# Side-chain changes in a minibinder against a DUF4232 domain

Target, a DUF4232 domain-containing protein from Alphaproteobacteria: MSNATHSADACQWTATTIHGIDTVNLTVKGVCQEPTPGFKLTLNPVNLPGADPSTLTLVLTAAPPTGIEPQHVTPTPVEYGQTFVLPRAHPPTNVVIFERAATVHVNAQSPGPL

Starting minibinder, 94 residues: SRELRRKAKRLIERFNAAFDEVLPHLSGPDREKVRELMKLIAISRQPSDKLILALGIASAIAAKYPHFEGVFAEVRREAEAVLDELQAEARRQQ

The two are predicted to dock like this:
């Protein structure tokens, strides 16, 4: 039986940083299982009152397709990128995906050859 | 700009009216969750944060209650456009 929870728990997330000399580039990637093809997914950052400064909060929005689509579950990608210029801006250690209530730990990756 | 902030304020009023329209038709837990999230919109200071939260809530409602998608379609489209402009403006000032 299909439950109405497919949109809430149907995503897998990763968050990584790549460190340069004066910058840190954060990439957050998700793949969400949507009920049809044609969904457009968007991630937008928000500043929540009282938020932990080490946590980046992203809001996921899912715009359904405007036309008739086949009714099969479709892996649908979304990503968010942000550059932090050191030392004034600091990258997060955690990303929270609102409203899907997912918390993703940020993994640092080495830059390419220096 | 002042004009984008006024547009955003009017859009938030329209979102709140749409949320009030659908709230009685949501499940008890979903209704309580949406009320809690509407409080977050109210206490957020930046118009872009308010629009982002409102879009997220409307998206979540439409996903779980597809028959309400039409209630939000116009305000979501307008809000996305205003949000794009607010974000572009913010990038130019950084």
């Amino acid at each position: 039986m299909s439950n109405a929870t497919h949109s809430a728990d149907a995503c897998q997330w990763t968050a990584t940083t790549i460190h340069g000399i004066d910058t840190v580039n954060l990439t957050v990637k998700g793949v969400c299982q949507e009920p049809t093809p044609g969904f457009k997914l968007t991630l937008n950052p928000v500043n929540l009152p009282g938020a932990d400064p080490s946590t980046l909060t992203l809001v996921l929005t899912a715009a359904p397709p405007t036309g008739i689509e086949p009714q099969h579950v479709t892996p649908t990608p979304v990503e968010y990128g942000q550059t932090f210029v050191l030392p004034r801006a600091h990258p997060p250690t955690n990303v929270v995906i609102f409203e899907r209530a997912a918390t993703v730990h940020v993994n640092a990756q080495s830059p390419g050859p220096l | 700009s002042r004009e984008l902030r006024r547009k955003a304020k009017r859009l938030i009023e329209r979102f709140n009216a749409a949320f009030d329209e659908v709230l009685p038709h949501l499940s008890g837990p979903d209704r309580e969750k949406v009320r809690e999230l509407m409080k977050l919109i109210a206490i957020s200071r930046q118009p872009s944060d308010k629009l982002i939260l409102a879009l997220g809530i409307a998206s979540a409602i439409a996903a779980k209650y597809p028959h309400f998608e039409g209630v939000f379609a116009e305000v979501r489209r307008e809000a996305e456009a205003v949000l794009d402009e607010l974000q572009a403006e913010a990038r130019r000032q950084q």

The site combined target strands, bearing Asn44, Val59 to Ala63 and Phe98, with neighboring loops. Binder helix 3 supplied much of the interface: Asp49 met target Val46 and Asn47, Ile52 and Leu53 covered a largely nonpolar patch around target Val46, and Ser59 lay against target Thr61. Helix 2 reached target Pro49 and Phe98, while helix 4 reached target Asn44, Ala62 and Pro64.

All structures and outcomes here were computed, and none was measured. Each design was made from and compared with the current lead, initially the starting sequence.

## Leu37Arg

Replacing Leu37 in helix 2 with arginine was strongly disfavored by the calculation. The leucine had rested against target Phe98, and the variant could not be placed reliably on the target. Trading a nonpolar contact for a charge may have been costly in this sequence context.

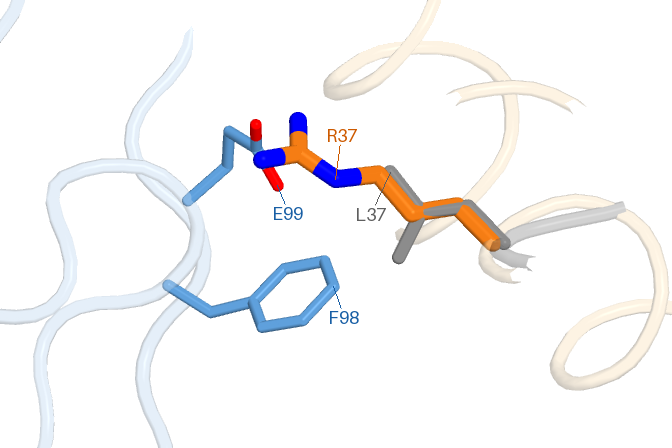
Leu37Arg overlaid on the earlier pose, with the old side chain gray, the new one orange and target Phe98 and Glu99 blue. Throughout, dashed lines are the polar contacts of just the one model drawn; the text goes by what most predictions agree on, which may be fewer bonds.

## Ser59Glu and Ala60Arg

The helix 3 pair Ser59Glu and Ala60Arg was disfavored. Ser59 had touched target Thr61 and hydrogen-bonded to the backbone of target Ala62. Glutamate lay against both residues but lacked that bond, possibly because a carboxylate cannot donate one as a hydroxyl can. Arg60 only grazed target Phe98 and Glu99, and binder Glu69 lost contact with target Pro64. Neither change was tested alone.

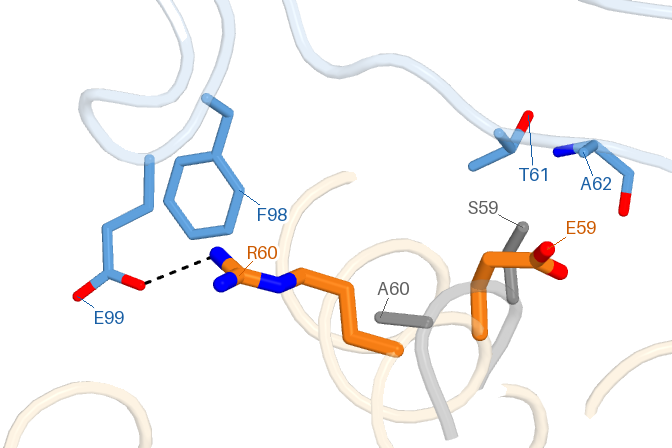
Ser59Glu and Ala60Arg beside target Thr61, Ala62, Phe98 and Glu99.

## Lys33Met and Ala63Glu

Combining Lys33Met in helix 2 with Ala63Glu in helix 3 gave a design that the calculation heavily disfavored. Lys33 had brushed target Glu99, while binder Ala63 had no consistent partner. No dependable complex emerged. Both changes made the binder more negative, which might have suited the acidic Glu99 poorly.

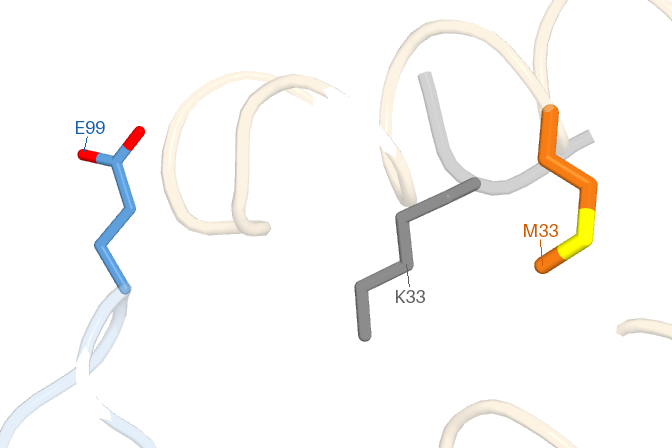
Lys33Met with target Glu99.

## Asp49Tyr and Leu83Asn

Asp49Tyr in helix 3, together with Leu83Asn in helix 4, was strongly disfavored. Asp49 had fitted against target Val46 and Asn47, hydrogen-bonding to the Asn47 backbone, whereas Leu83 had only skimmed target Asn44. The variant's placement was uncertain. A bulky ring could have disrupted the loop contact, though a polar replacement for leucine might also have unsettled the binder's own packing.

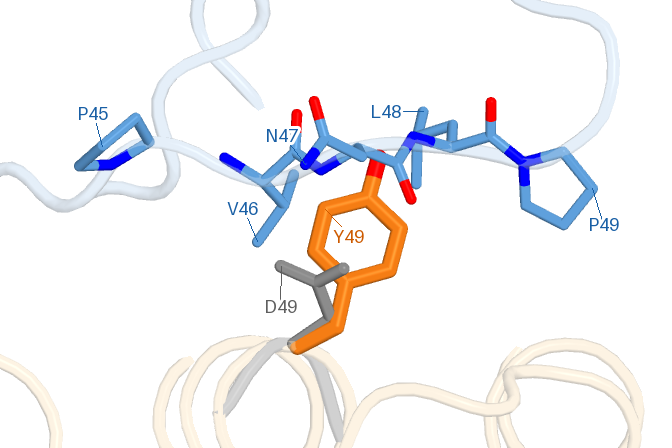
Asp49Tyr superimposed on the earlier pose, alongside target Pro45 through Pro49.

## Ile52Leu

With Ile52Leu alone, the design was disfavored by the calculation. Isoleucine had contacted target Asn44, Val46 and Val59, and leucine kept Asn44 and Val59 but lost Val46. Farther away, binder Ser59 and Glu69 no longer packed against target Thr61 and Pro64, respectively. Since these isomers differ only in branching, the patch appeared sensitive to shape as well as hydrophobicity.

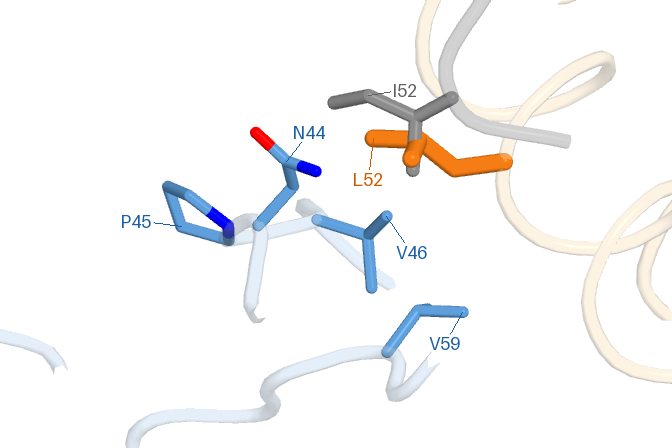
Ile52Leu among target Asn44, Pro45, Val46 and Val59.

## Asp49Asn

The single change Asp49Asn was disfavored by a wide margin. Aspartate's hydrogen bond to the target Asn47 backbone gave way to a model with no trustworthy binding arrangement. Asparagine is similar in size but neutral, which suggested that the carboxylate's charge or its strength as a hydrogen-bond acceptor mattered here.

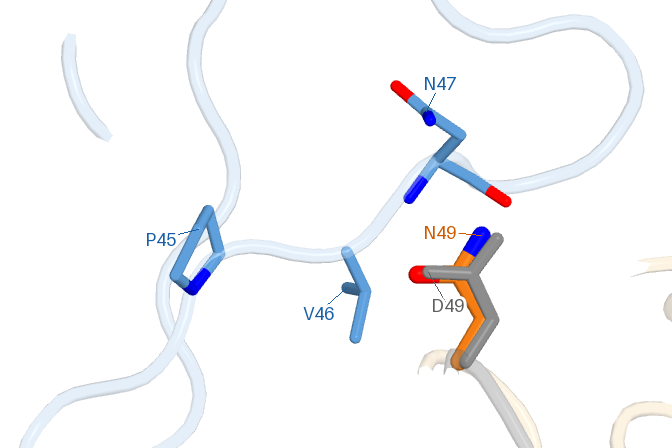
Asp49Asn mapped onto the earlier pose, near target Pro45, Val46 and Asn47.

## Gly56Trp

Putting tryptophan in place of Gly56 was strongly disfavored. This helix 3 glycine had made glancing contact with target Val59, Leu60 and Thr61, and the variant had no well-defined position. Glycine probably let the helix approach the strand closely, leaving too little room for an indole ring.

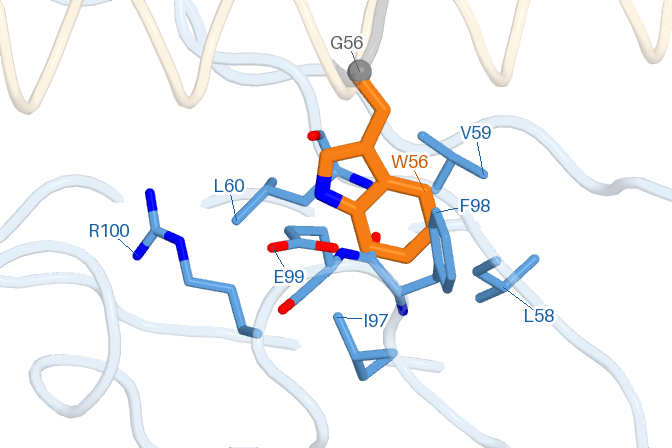
Gly56Trp overlaid on the earlier pose, with target Leu58 to Leu60 and Ile97 to Arg100.

## Asp49Phe and Ile52Thr

When Asp49Phe was paired with Ile52Thr, the calculation heavily disfavored the result. The original residues had both met target Val46, but their replacements' contacts could not be established. Phenylalanine cannot reproduce aspartate's hydrogen bond, and threonine keeps isoleucine's branching with less nonpolar surface, so either could have contributed.

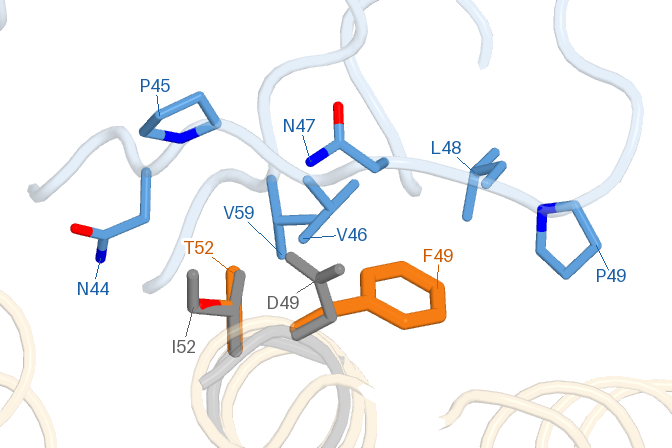
Asp49Phe and Ile52Thr set on the earlier pose, facing target Asn44 through Pro49 and Val59.

## Ser44Gly and Leu55Ile

The loop change Ser44Gly and the helix 3 change Leu55Ile were, together, strongly disfavored. Ser44 had just reached target Pro49, as Leu55 had target Thr61, and the variant yielded no reliable complex. Such light contacts did not explain the outcome. A looser loop or a less stable helix remained possible causes.

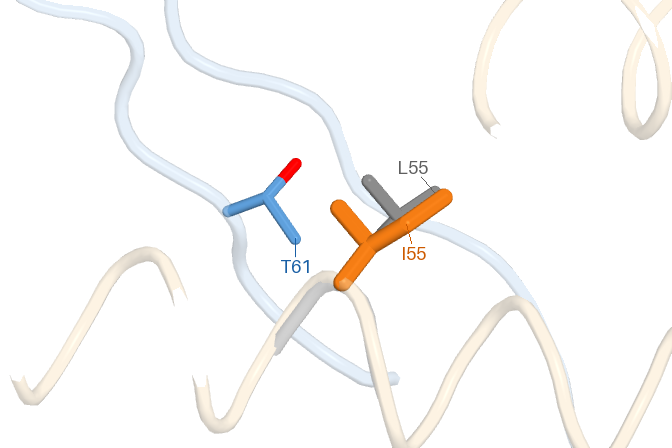
Leu55Ile placed on the earlier pose, next to target Thr61.

## Ile52Asn and Gly56Glu

A design carrying Ile52Asn and Gly56Glu was sharply disfavored by the calculation. Both binder positions had faced target Val59, and the new interface was left unresolved. Polar or charged groups here would plausibly have shed water without finding compensating partners, and glutamate may also have crowded the strand.

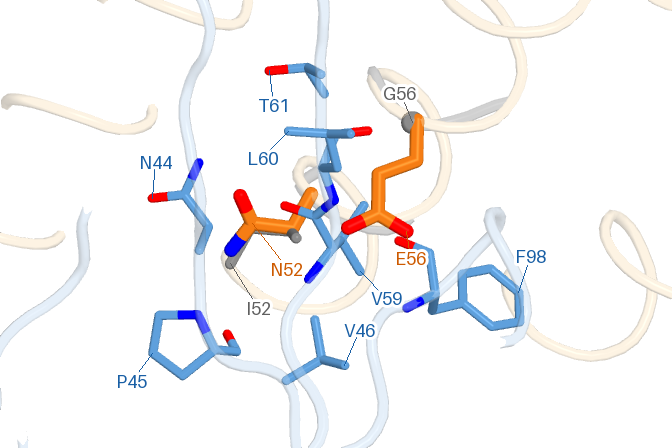
Ile52Asn and Gly56Glu superimposed on the earlier pose, with target residues including Val46, Val59, Thr61 and Phe98.

## Ile52Phe and Glu69Tyr

Two aromatic replacements, Ile52Phe and Glu69Tyr, were jointly disfavored by a large margin. Ile52 had fitted against target Asn44, Val46 and Val59, and Glu69 in helix 4 against target Pro64. The variant could not be positioned with confidence. A poor fit for phenylalanine would agree with the shape sensitivity suggested by Ile52Leu, although tyrosine's share was unknown.

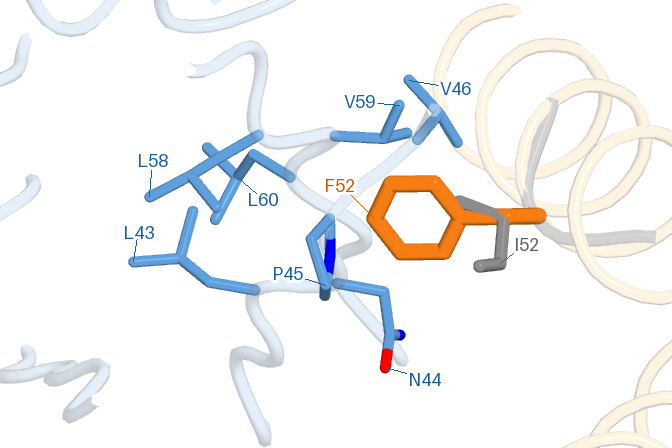
Ile52Phe overlaid on the earlier pose, among target Leu43 to Val46 and Leu58 to Leu60.

## Ala63His

Changing binder Ala63 to histidine was favored by the calculation, and this design became the current lead. Alanine had made no lasting target contact. Histidine hydrogen-bonded to target Glu34 and Arg100 and also lay against Arg100. Its ring can both donate and accept hydrogen bonds, which likely let helix 3 extend the interface to these oppositely charged residues.

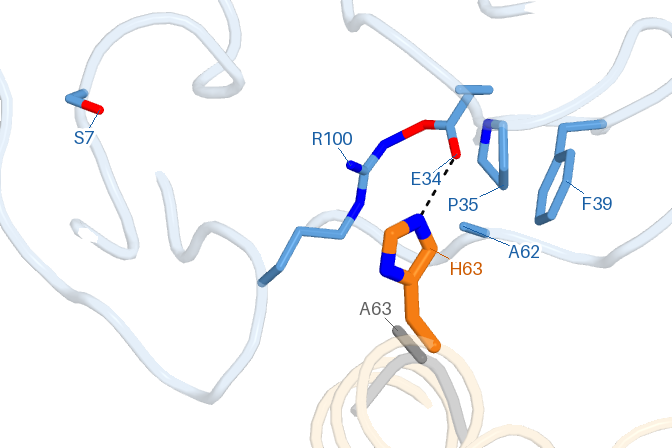
Ala63His with nearby target residues, including Glu34, Pro35, Phe39 and Arg100.

## Leu37Ile and Leu55Phe

Added to the lead containing His63, Leu37Ile and Leu55Phe were strongly disfavored. In that lead, Leu37 had no persistent target contact and Leu55 only grazed target Thr61. The variant had no credible placement, so contacts offered little explanation. Both designs that altered Leu55 fared badly, but each included another change.

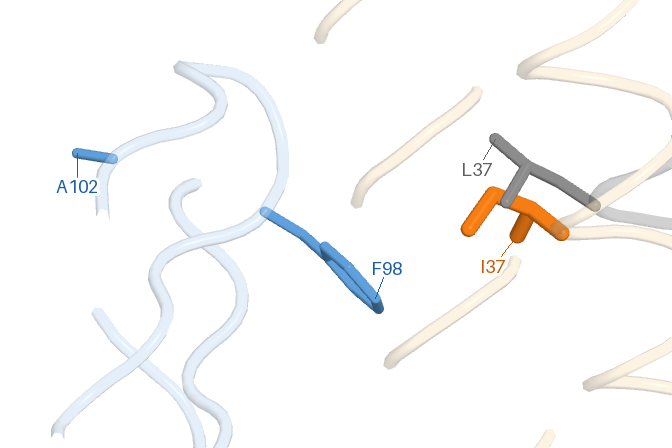
Leu37Ile near target Phe98 and Ala102.

## Leu37Arg and Ile57Leu

Leu37Arg combined with Ile57Leu was favored, and both joined His63 in the current lead. Neither original residue had steadily engaged the target in the preceding lead. Arg37 now lay against target Phe98 and Glu99 and formed a salt bridge with Glu99, which Leu57 lightly touched. Binder Lys33 gained a salt bridge to Glu99 and a hydrogen bond to its backbone, while binder Leu40 gained contact with Phe98.

Arginine's long stem and positive tip appeared to suit these adjacent aromatic and acidic residues. Yet Leu37Arg alone had been strongly disfavored in the starting sequence. It may have needed His63, Leu57 or both, and these designs could not distinguish among those possibilities.

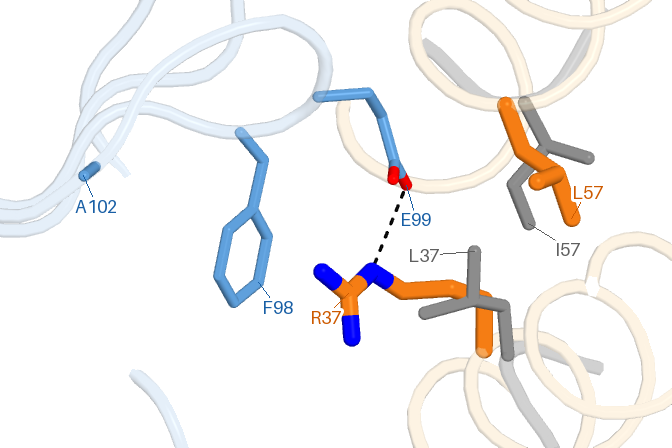
Leu37Arg and Ile57Leu beside target Phe98, Glu99 and Ala102.

## Asp49His and Arg76Leu

Introducing Asp49His and Arg76Leu left the design heavily disfavored by the calculation. His49 stayed against target Val46 and Asn47 but lacked aspartate's hydrogen bond. In helix 4, Arg76 had hydrogen-bonded to the target Ala62 backbone, whereas leucine found no regular partner. Binder Ser59 and Glu69 also lost their packing against target Thr61 and Pro64. The missing bonds to the target backbone offered a likely explanation, although their effects were not separated.

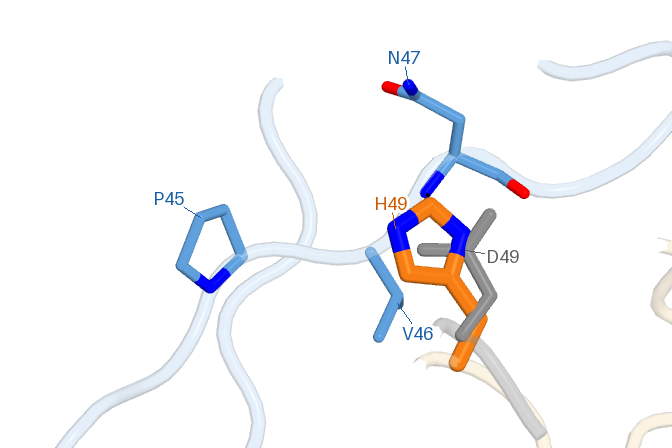
Asp49His against target Pro45, Val46 and Asn47.

## Lys33Asp

The charge reversal Lys33Asp was disfavored. Lysine's salt bridge and hydrogen bond with target Glu99 disappeared. Aspartate instead hydrogen-bonded to the backbone of target Met1 and Ser2, and both it and binder Asp30 touched Met1. Meanwhile, binder Leu53 lost target Phe98, and His63 lost target Arg100. Contacts with a potentially mobile chain end apparently did not compensate for those given up at the main site.

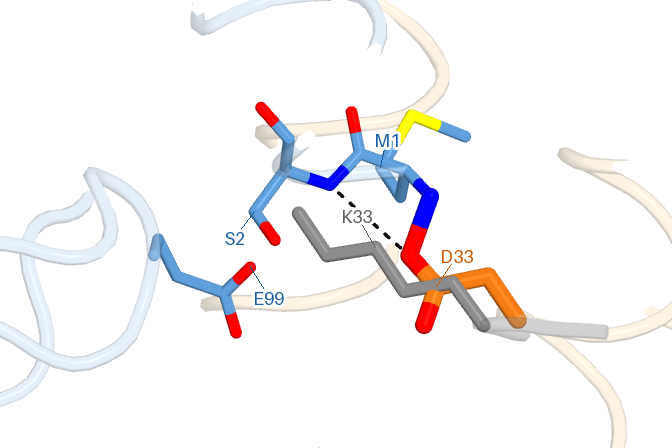
Lys33Asp with target Met1, Ser2 and Glu99.

## The design with Leu37Arg, Ile57Leu and Ala63His

The best design overall carried Leu37Arg, Ile57Leu and Ala63His. The calculation strongly favored it over the start, and its interface was predicted with confidence.

Final sequence: SRELRRKAKRLIERFNAAFDEVLPHLSGPDREKVRERMKLIAISRQPSDKLILALGLASAIAHKYPHFEGVFAEVRREAEAVLDELQAEARRQQ

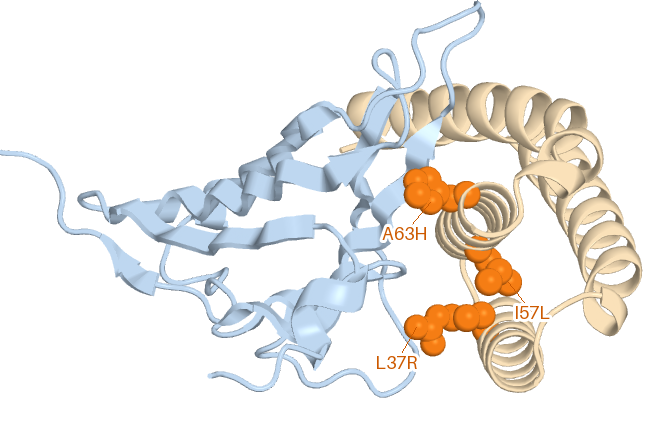
The whole final complex, with the target pale blue, the binder pale orange and the side chains of Arg37, Leu57 and His63 as orange spheres.

## What the predictions favored

Helix 3 carried the center of the modelled interface. The predictions favored a carboxylate at binder position 49 for the target Asn47 backbone, isoleucine at 52 for target Val46 and Val59, glycine at 56 beside the strand, and histidine at 63 for target Glu34, Phe39 and Arg100. Single changes supported each of these preferences. Binder Leu53, never varied, added nonpolar contact with target Val46, Leu48 and Phe98.

Around that center, the favored design kept the hydrogen-bond donors Ser59 and Arg76 for the target Ala62 backbone, although both were tested only in paired changes. It also set positive Lys33 and Arg37 against target Glu99, with Arg37 favored only in the company of Leu57 and His63.

The predictions argued against neutralizing Asp49, reshaping Ile52, adding bulk at Gly56 or making position 33 acidic. Even close substitutes, such as asparagine for Asp49 or leucine for Ile52, were disfavored on this surface.